# Shaping a minibinder against a tRNA synthetase SAD domain protein

The binder covered a mixed surface on its target, a threonyl/alanyl tRNA synthetase SAD domain-containing protein: an exposed strand edge, a histidine-rich helix, several lysines and the surrounding loops. All complexes described here were modeled, and the binding outcomes were predicted from them rather than measured.

Target sequence: MTQALYLTGVLAAEVEVLDCTSCEDGRFAIRLSATPFHPQGGGQPSDKGSIAEVEVVHVAIEQGEIIHYSSQPVALGAALAKVDLNTRNYHSRLHSAGHLIAHVMHLFGWQAIKAQHWPSDARVQFIPLDTAQQLDGETLQQQCSHYIQANLPTHLHQHADGFREISFGEFPAFPCGGTHVTALGDIGSIEIQSYQFKKGKLSVSYSVAEEVA

Starting binder, 72 residues: NRERLQALPPDEKFAYISRRMREIKVEYGDQLSERELQKLFRELYREVYGPAFERATADDEDDDRFYRYPGN

The predicted pose of the binder on its target:
Amino acid sequence: MTQALYLTGVLAAEVEVLDCTSCEDGRFAIRLSATPFHPQGGGQPSDKGSIAEVEVVHVAIEQGEIIHYSSQPVALGAALAKVDLNTRNYHSRLHSAGHLIAHVMHLFGWQAIKAQHWPSDARVQFIPLDTAQQLDGETLQQQCSHYIQANLPTHLHQHADGFREISFGEFPAFPCGGTHVTALGDIGSIEIQSYQFKKGKLSVSYSVAEEVA
Amino acid sequence: NRERLQALPPDEKFAYISRRMREIKVEYGDQLSERELQKLFRELYREVYGPAFERATADDEDDDRFYRYPGN
């Protein structure tokens, strides 16, 4: 089983390439002894980066194994694995933004039921609770900006059974398998791109700047 | 007992969902794909939120990019 170095915040490590198998789509499936790459999950895309200078384009958990997909084959044995920090940070900002949106909407009586934190397609979807109050995208954006300006810290709660929870300041902790900013100010600004209620579901689309100003 | 769950106050629904998601992840997380875990979480949400959840998700398609939030 691949050691999950990404849970400790490691961005680069000397690892062993255990196997490398060609795929029908022209990519190569790589297993490692240990990995700094965060696989896709929690509504967040995988990390990208390199193994032995070969580009890693996707990482996923398949049948209990962490599989790294590369554009070229990689030799077995010792190799340097490196995560692209800019991609990691952008995904973390999107992920944290989505959860902040969920917490703010919950204060107004809306329960998040689905989310994705994908570049160019980030959304959180809600149902109304009995206490739901009507608001709009502009108000939501202003509320999120308040907490970002307050720069609430992120707290990681790692449990002995392997369960991970994250909290922002005094908001309730939430289960999370992804990555987050260390404090909410690092999100930058959130743009609410759409705010639509249809068929009992509120859909909120959002973005963060691809680069921090 | 869905009727009992659906009658709970929001805070108790949140606590129930959070506990159940933890139990599912601890017991099955190593054995299931993200997509399979999300199907279990979807059923958990359906138990707790009932008709409102069913109505909101009636047209949903399977998508391995989504996951369910715990009730917060």

Each step mutated the baseline, meaning the best binder up to that point.

## The acidic loop and the target's lysines

Step 1 combined Asp30Ser with Asp59Arg, and predicted affinity decreased sharply. Binder Asp30 had no steady partner, but Asp59 had formed a salt bridge with target Lys199. Arginine probably replaced that attraction with repulsion, although the variant could not be placed reliably on the target. The starting design remained the baseline.

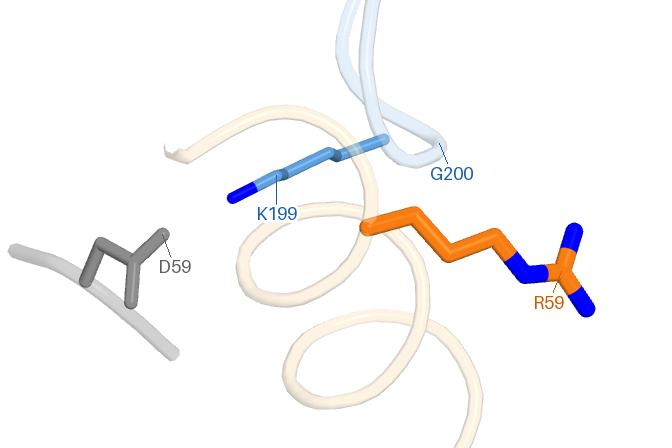
Asp59Arg, overlaid on the earlier pose near target Lys199 and Gly200, with the old side chain gray, the new one orange and target residues blue. Here and below, any dashes link polar atoms that lie close in one sampled model; the text follows the consensus of the predictions, so the two can differ.

In step 2, Asp59Ser and Asn72Gln were predicted to diminish binding severely, and both were discarded. The binder's terminal Asn72 had only grazed target Ala102. Again no dependable pose emerged. Since serine is neutral, simply losing the negative charge at position 59 may have been costly.

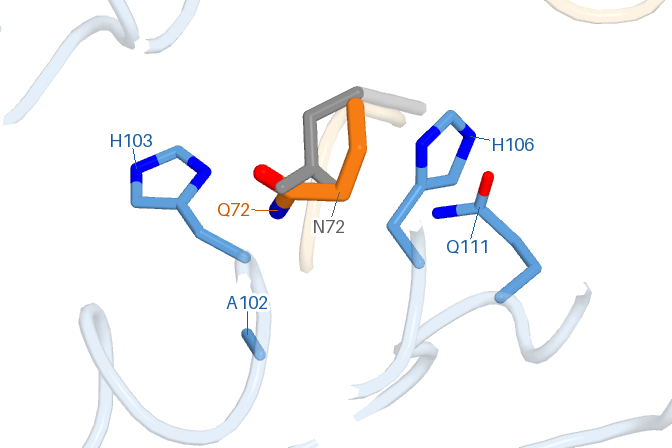
Asn72Gln beside target Ala102, His103, His106 and Gln111.

Step 3 introduced Arg55Glu and Asp60Asn, bringing a large decrease in predicted affinity. Binder Arg55 had brushed target Lys199, while Asp60 had formed salt bridges with target Lys114 and Lys201. Asparagine has aspartate's shape without its charge, a plausible cause, though the pose was uncertain and neither mutation was tested alone. The baseline stood.

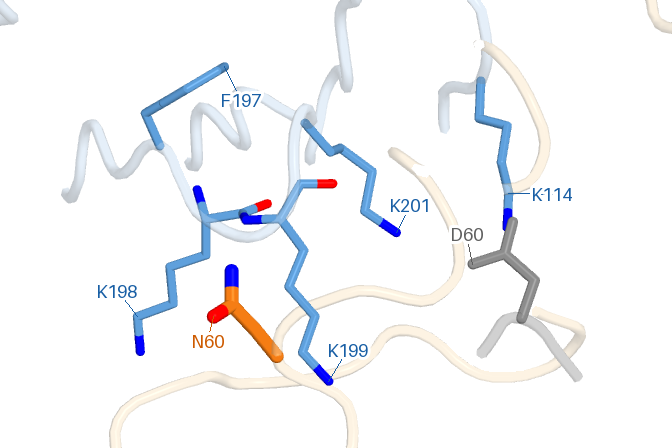
Asp60Asn, overlaid on the earlier pose, with target Lys114, Lys199 and Lys201.

## Along the target's strand edge

Step 4 paired Tyr45Gln with Tyr67Gly and was predicted to boost binding, so both entered the baseline. In the binder's third helix, Tyr45 had rested against target Ile113; Gln45 instead hydrogen-bonded to that residue's backbone. An amide suits a strand edge, where backbone groups can lack partners.

In the binder's short strand, Gly67 gave up tyrosine's packing against target Gly42 and Gly43 and its hydrogen bond to target His99, but kept the backbone pairing with target Ala115. Elsewhere, binder Phe14 and Tyr49 gained packing. The benefit could not be assigned to either mutation alone.

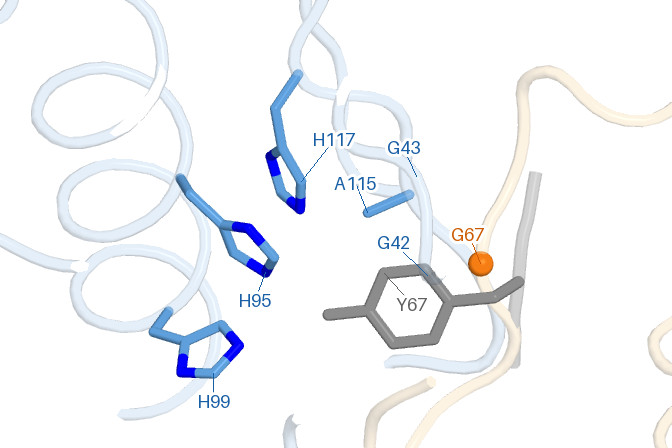
Tyr67Gly among target Gly42, Gly43, His99 and Ala115.

With Ser18Trp and Gln45Tyr in step 5, predicted affinity decreased, and the pair was dropped. In the binder's second helix, Ser18 had scarcely reached the target, whereas tryptophan lay against target Phe163, Glu165 and Pro175. Binder Tyr45 traded the hydrogen bond to target Ile113 for packing again. This suggested that the bond mattered, though the bulky tryptophan might have carried its own cost.

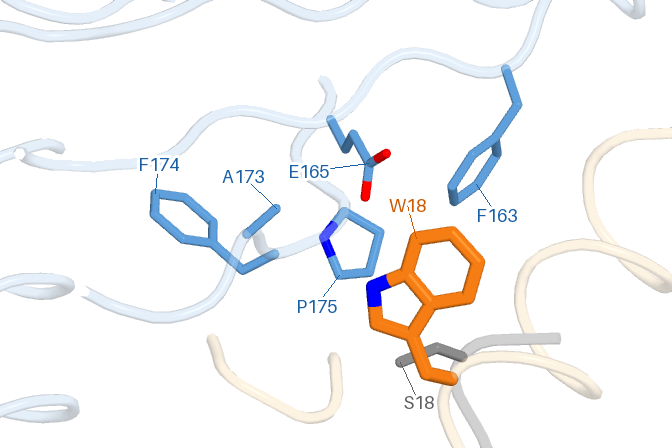
Ser18Trp near target Phe163, Glu165 and Pro175.

## Charged partners around the strand

Step 6, Arg22Leu with Arg65Glu, was predicted to diminish binding greatly and was not kept. In the binder's second helix, Leu22 still met target Phe163 but lost arginine's packing against target His159 and salt bridge to target Asp161. Binder Arg65 had engaged target Trp118 and Asp121 from a loop; glutamate merely skimmed target Gln116. The pose also shifted, plausibly because the arginines had helped hold it against the target's aspartates.

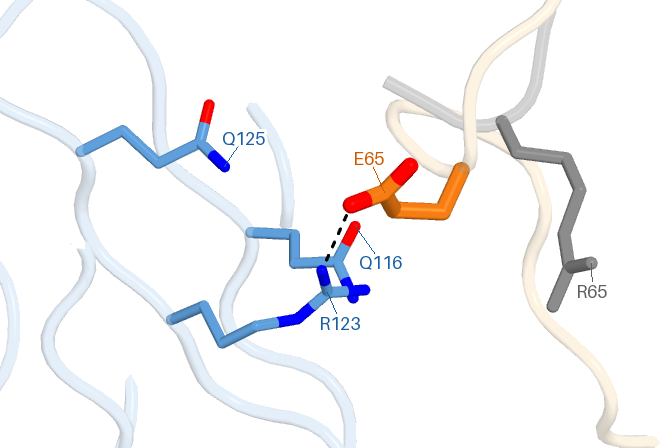
Arg65Glu, with the old binder overlaid on the new pose, near target Gln116, Arg123 and Gln125.

Gln31Glu and Asp59Glu, in step 7, left predicted affinity about the same, so the baseline stayed. Binder position 31 went from no steady contact to a glancing one with target Gln63 and Gly64. Binder Glu59 preserved the salt bridge to target Lys199. Together with the arginine and serine variants, this suggested that charge mattered more there than length.

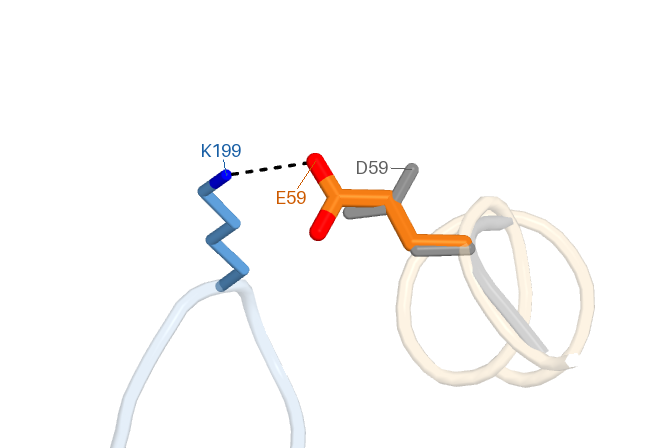
Asp59Glu beside target Lys199.

## The binder's strand and its neighbors

Step 8 brought Arg68Tyr and Gly71Ala, and predicted affinity increased. Binder Arg68 had held a positive charge close to target Lys114. Tyrosine kept the packing against that lysine and added a hydrogen bond, presumably relieving repulsion as well. In the binder's tail, Gly71 had hovered by target Phe174 and Pro175, whereas Ala71 made a backbone hydrogen bond to target Gln111. Both mutations were carried forward.

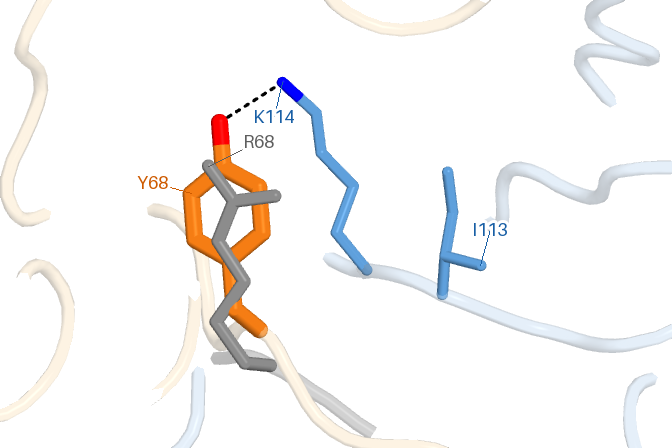
Arg68Tyr next to target Ile113 and Lys114.

Step 9 tested Met21Val with Phe66Glu, and predicted binding hardly moved. Either side chain at binder position 21 rested on target Pro175. Binder Phe66, just before the strand, had spread across target Lys114, Ala115, Gln116, Arg123 and Gln125. Glutamate covered less but formed salt bridges with the lysine and arginine, apparently an even exchange. Neither mutation was adopted.

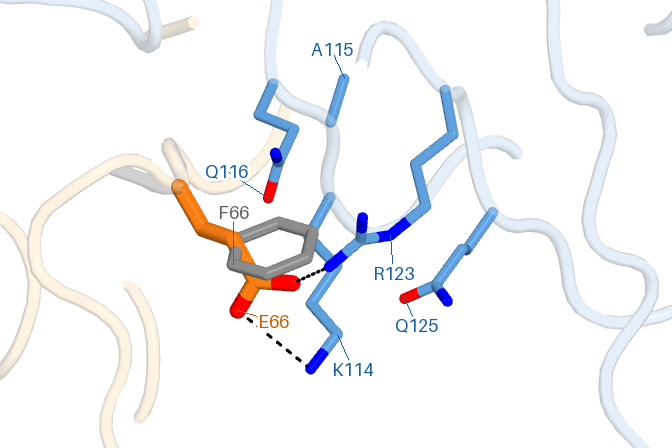
Phe66Glu with target Lys114, Ala115, Gln116, Arg123 and Gln125.

In step 10, Met21Val and Glu47Asp made no appreciable difference to predicted affinity and were set aside. Binder position 47, in the third helix, had no stable contact with either acid. Valine again reached target Pro175, suggesting that a smaller hydrophobic group sufficed.

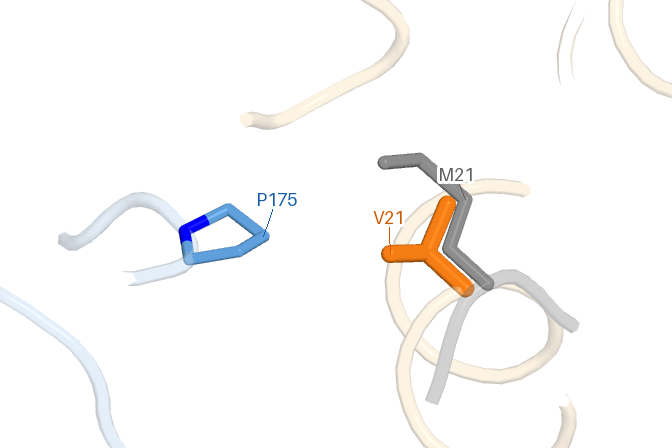
Met21Val beside target Pro175.

Step 11 joined Asp30Pro to Phe66Glu; predicted affinity held steady, as did the baseline. Binder position 30 stayed at the fringe, near target Gly64. Glu66 repeated its salt bridges while, as in step 9, binder Tyr68 and Tyr69 lost hydrogen bonds to target Lys114 and His117, respectively. Those losses may have offset the added attraction.

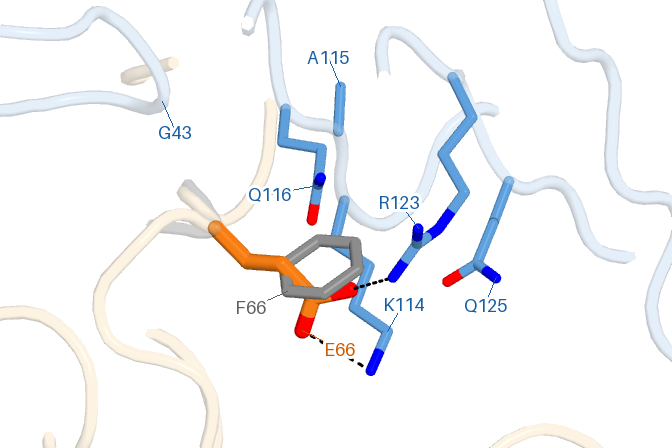
Phe66Glu amid target Gly43, Lys114, Gln116 and Arg123.

## The target's glycine loop and histidine-rich helix

Glu34Ile and Gly67Asn followed in step 12, with predicted binding essentially unchanged. In the binder's third helix, Glu34 had touched target Gly41 and hydrogen-bonded to the backbone of target Gly42; isoleucine leaned on target Gln40 instead. Binder Asn67 kept the strand pairing and added packing against target Gly42, perhaps compensating. The baseline was retained.

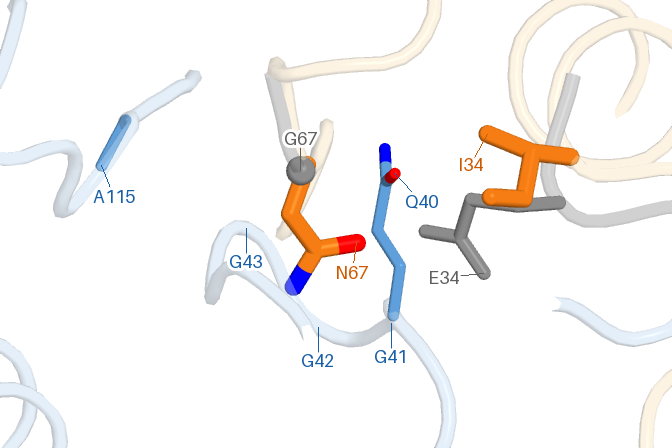
Gly67Asn and Glu34Ile around target Gln40, Gly41, Gly42, Gly43 and Ala115.

Step 13, Tyr49His plus Ala71Met, roughly matched the baseline in predicted affinity and did not replace it. Binder His49 kept tyrosine's contact with target Ile127 but not with target Gln111. Binder Met71 exchanged alanine's backbone hydrogen bond for packing against target His99, Ala102 and Ala112. Gains and losses seemed to balance.

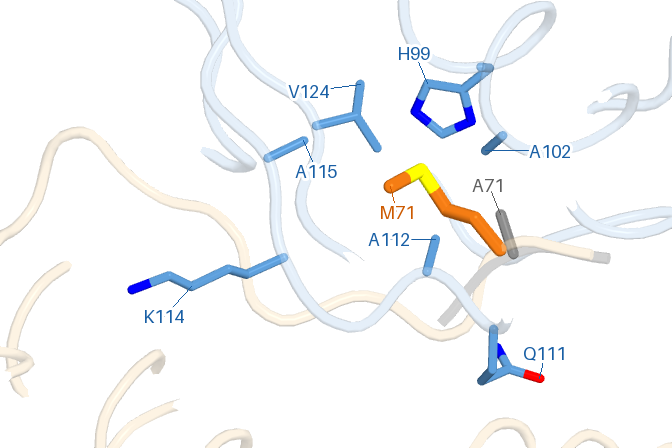
Ala71Met near target His99, Ala102, Gln111 and Ala112.

Step 14 made the reversions Gly67Tyr and Ala71Gly, with little effect on predicted binding. Binder Tyr67 regained contact with target Gly42 and kept the strand pairing, while Gly71 lost the bond to target Gln111. The baseline stayed, but this variant differed from the start only by Tyr45Gln and Arg68Tyr, suggesting that those two together could supply most of the predicted gain.

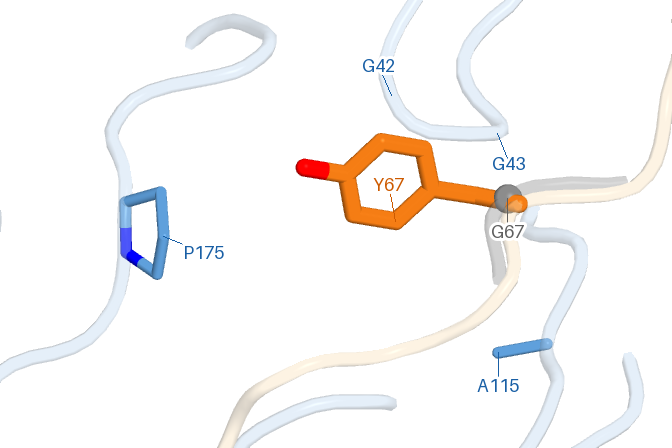
Gly67Tyr with target Gly42, Gly43, Ala115 and Pro175.

In step 15, Pro10Gly and Glu34Lys were predicted to diminish binding, and neither was kept. Binder Pro10 had nestled against target Leu129, which glycine hardly reached. Binder Lys34 lost glutamate's hold on target Gly41 and Gly42. Isoleucine had given up the same contacts in step 12 without a net penalty, so the positive charge, or a flexible glycine in the second helix, seemed a likelier cause.

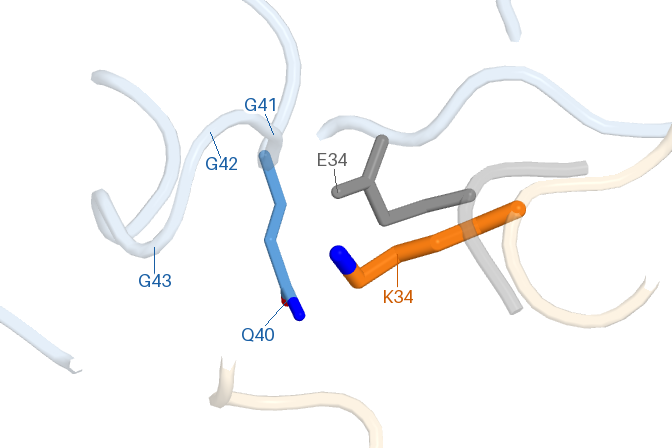
Glu34Lys beside target Gln40, Gly41, Gly42 and Gly43.

## The interface as a whole

The best design was the baseline from step 8, carrying Tyr45Gln, Tyr67Gly, Arg68Tyr and Gly71Ala. Its predicted affinity had increased greatly over the start, and its interface was modeled with confidence.

Final binder: NRERLQALPPDEKFAYISRRMREIKVEYGDQLSERELQKLFRELQREVYGPAFERATADDEDDDRFGYYPAN

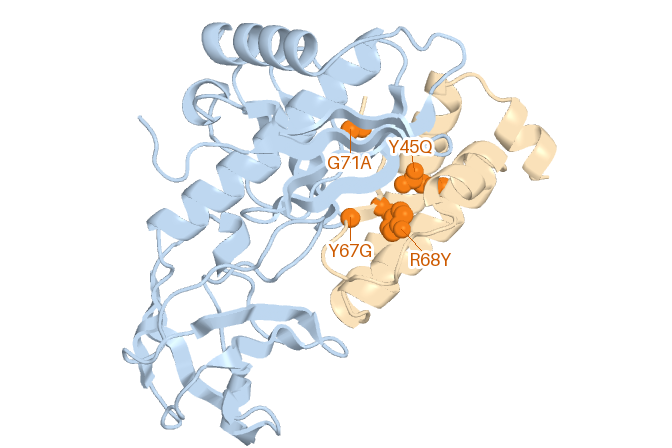
The whole final complex, with the target pale blue, the binder pale orange and side chains that differ from the start as orange spheres.

The predictions favored a binder that satisfied the target's strand edge: backbone pairing from binder positions 67 and 69 to target Ala115 and Ile113, supported by glutamine at 45 and an uncharged, hydrogen-bonding aromatic at 68. Around that center, they favored complementary charges, with acids at binder positions 59 and 60 facing the target's lysines and arginines at 22 and 65 facing its aspartates.

Other binder positions were more forgiving: 21 accepted methionine or valine, 66 phenylalanine or glutamate, and 67 glycine, asparagine or tyrosine. Although paired mutations left individual causes uncertain, the predictions argued against neutralizing or reversing the charges at 22, 59, 60 and 65, placing a positive side chain against target Lys114, or combining glycine at binder position 10 with lysine at 34.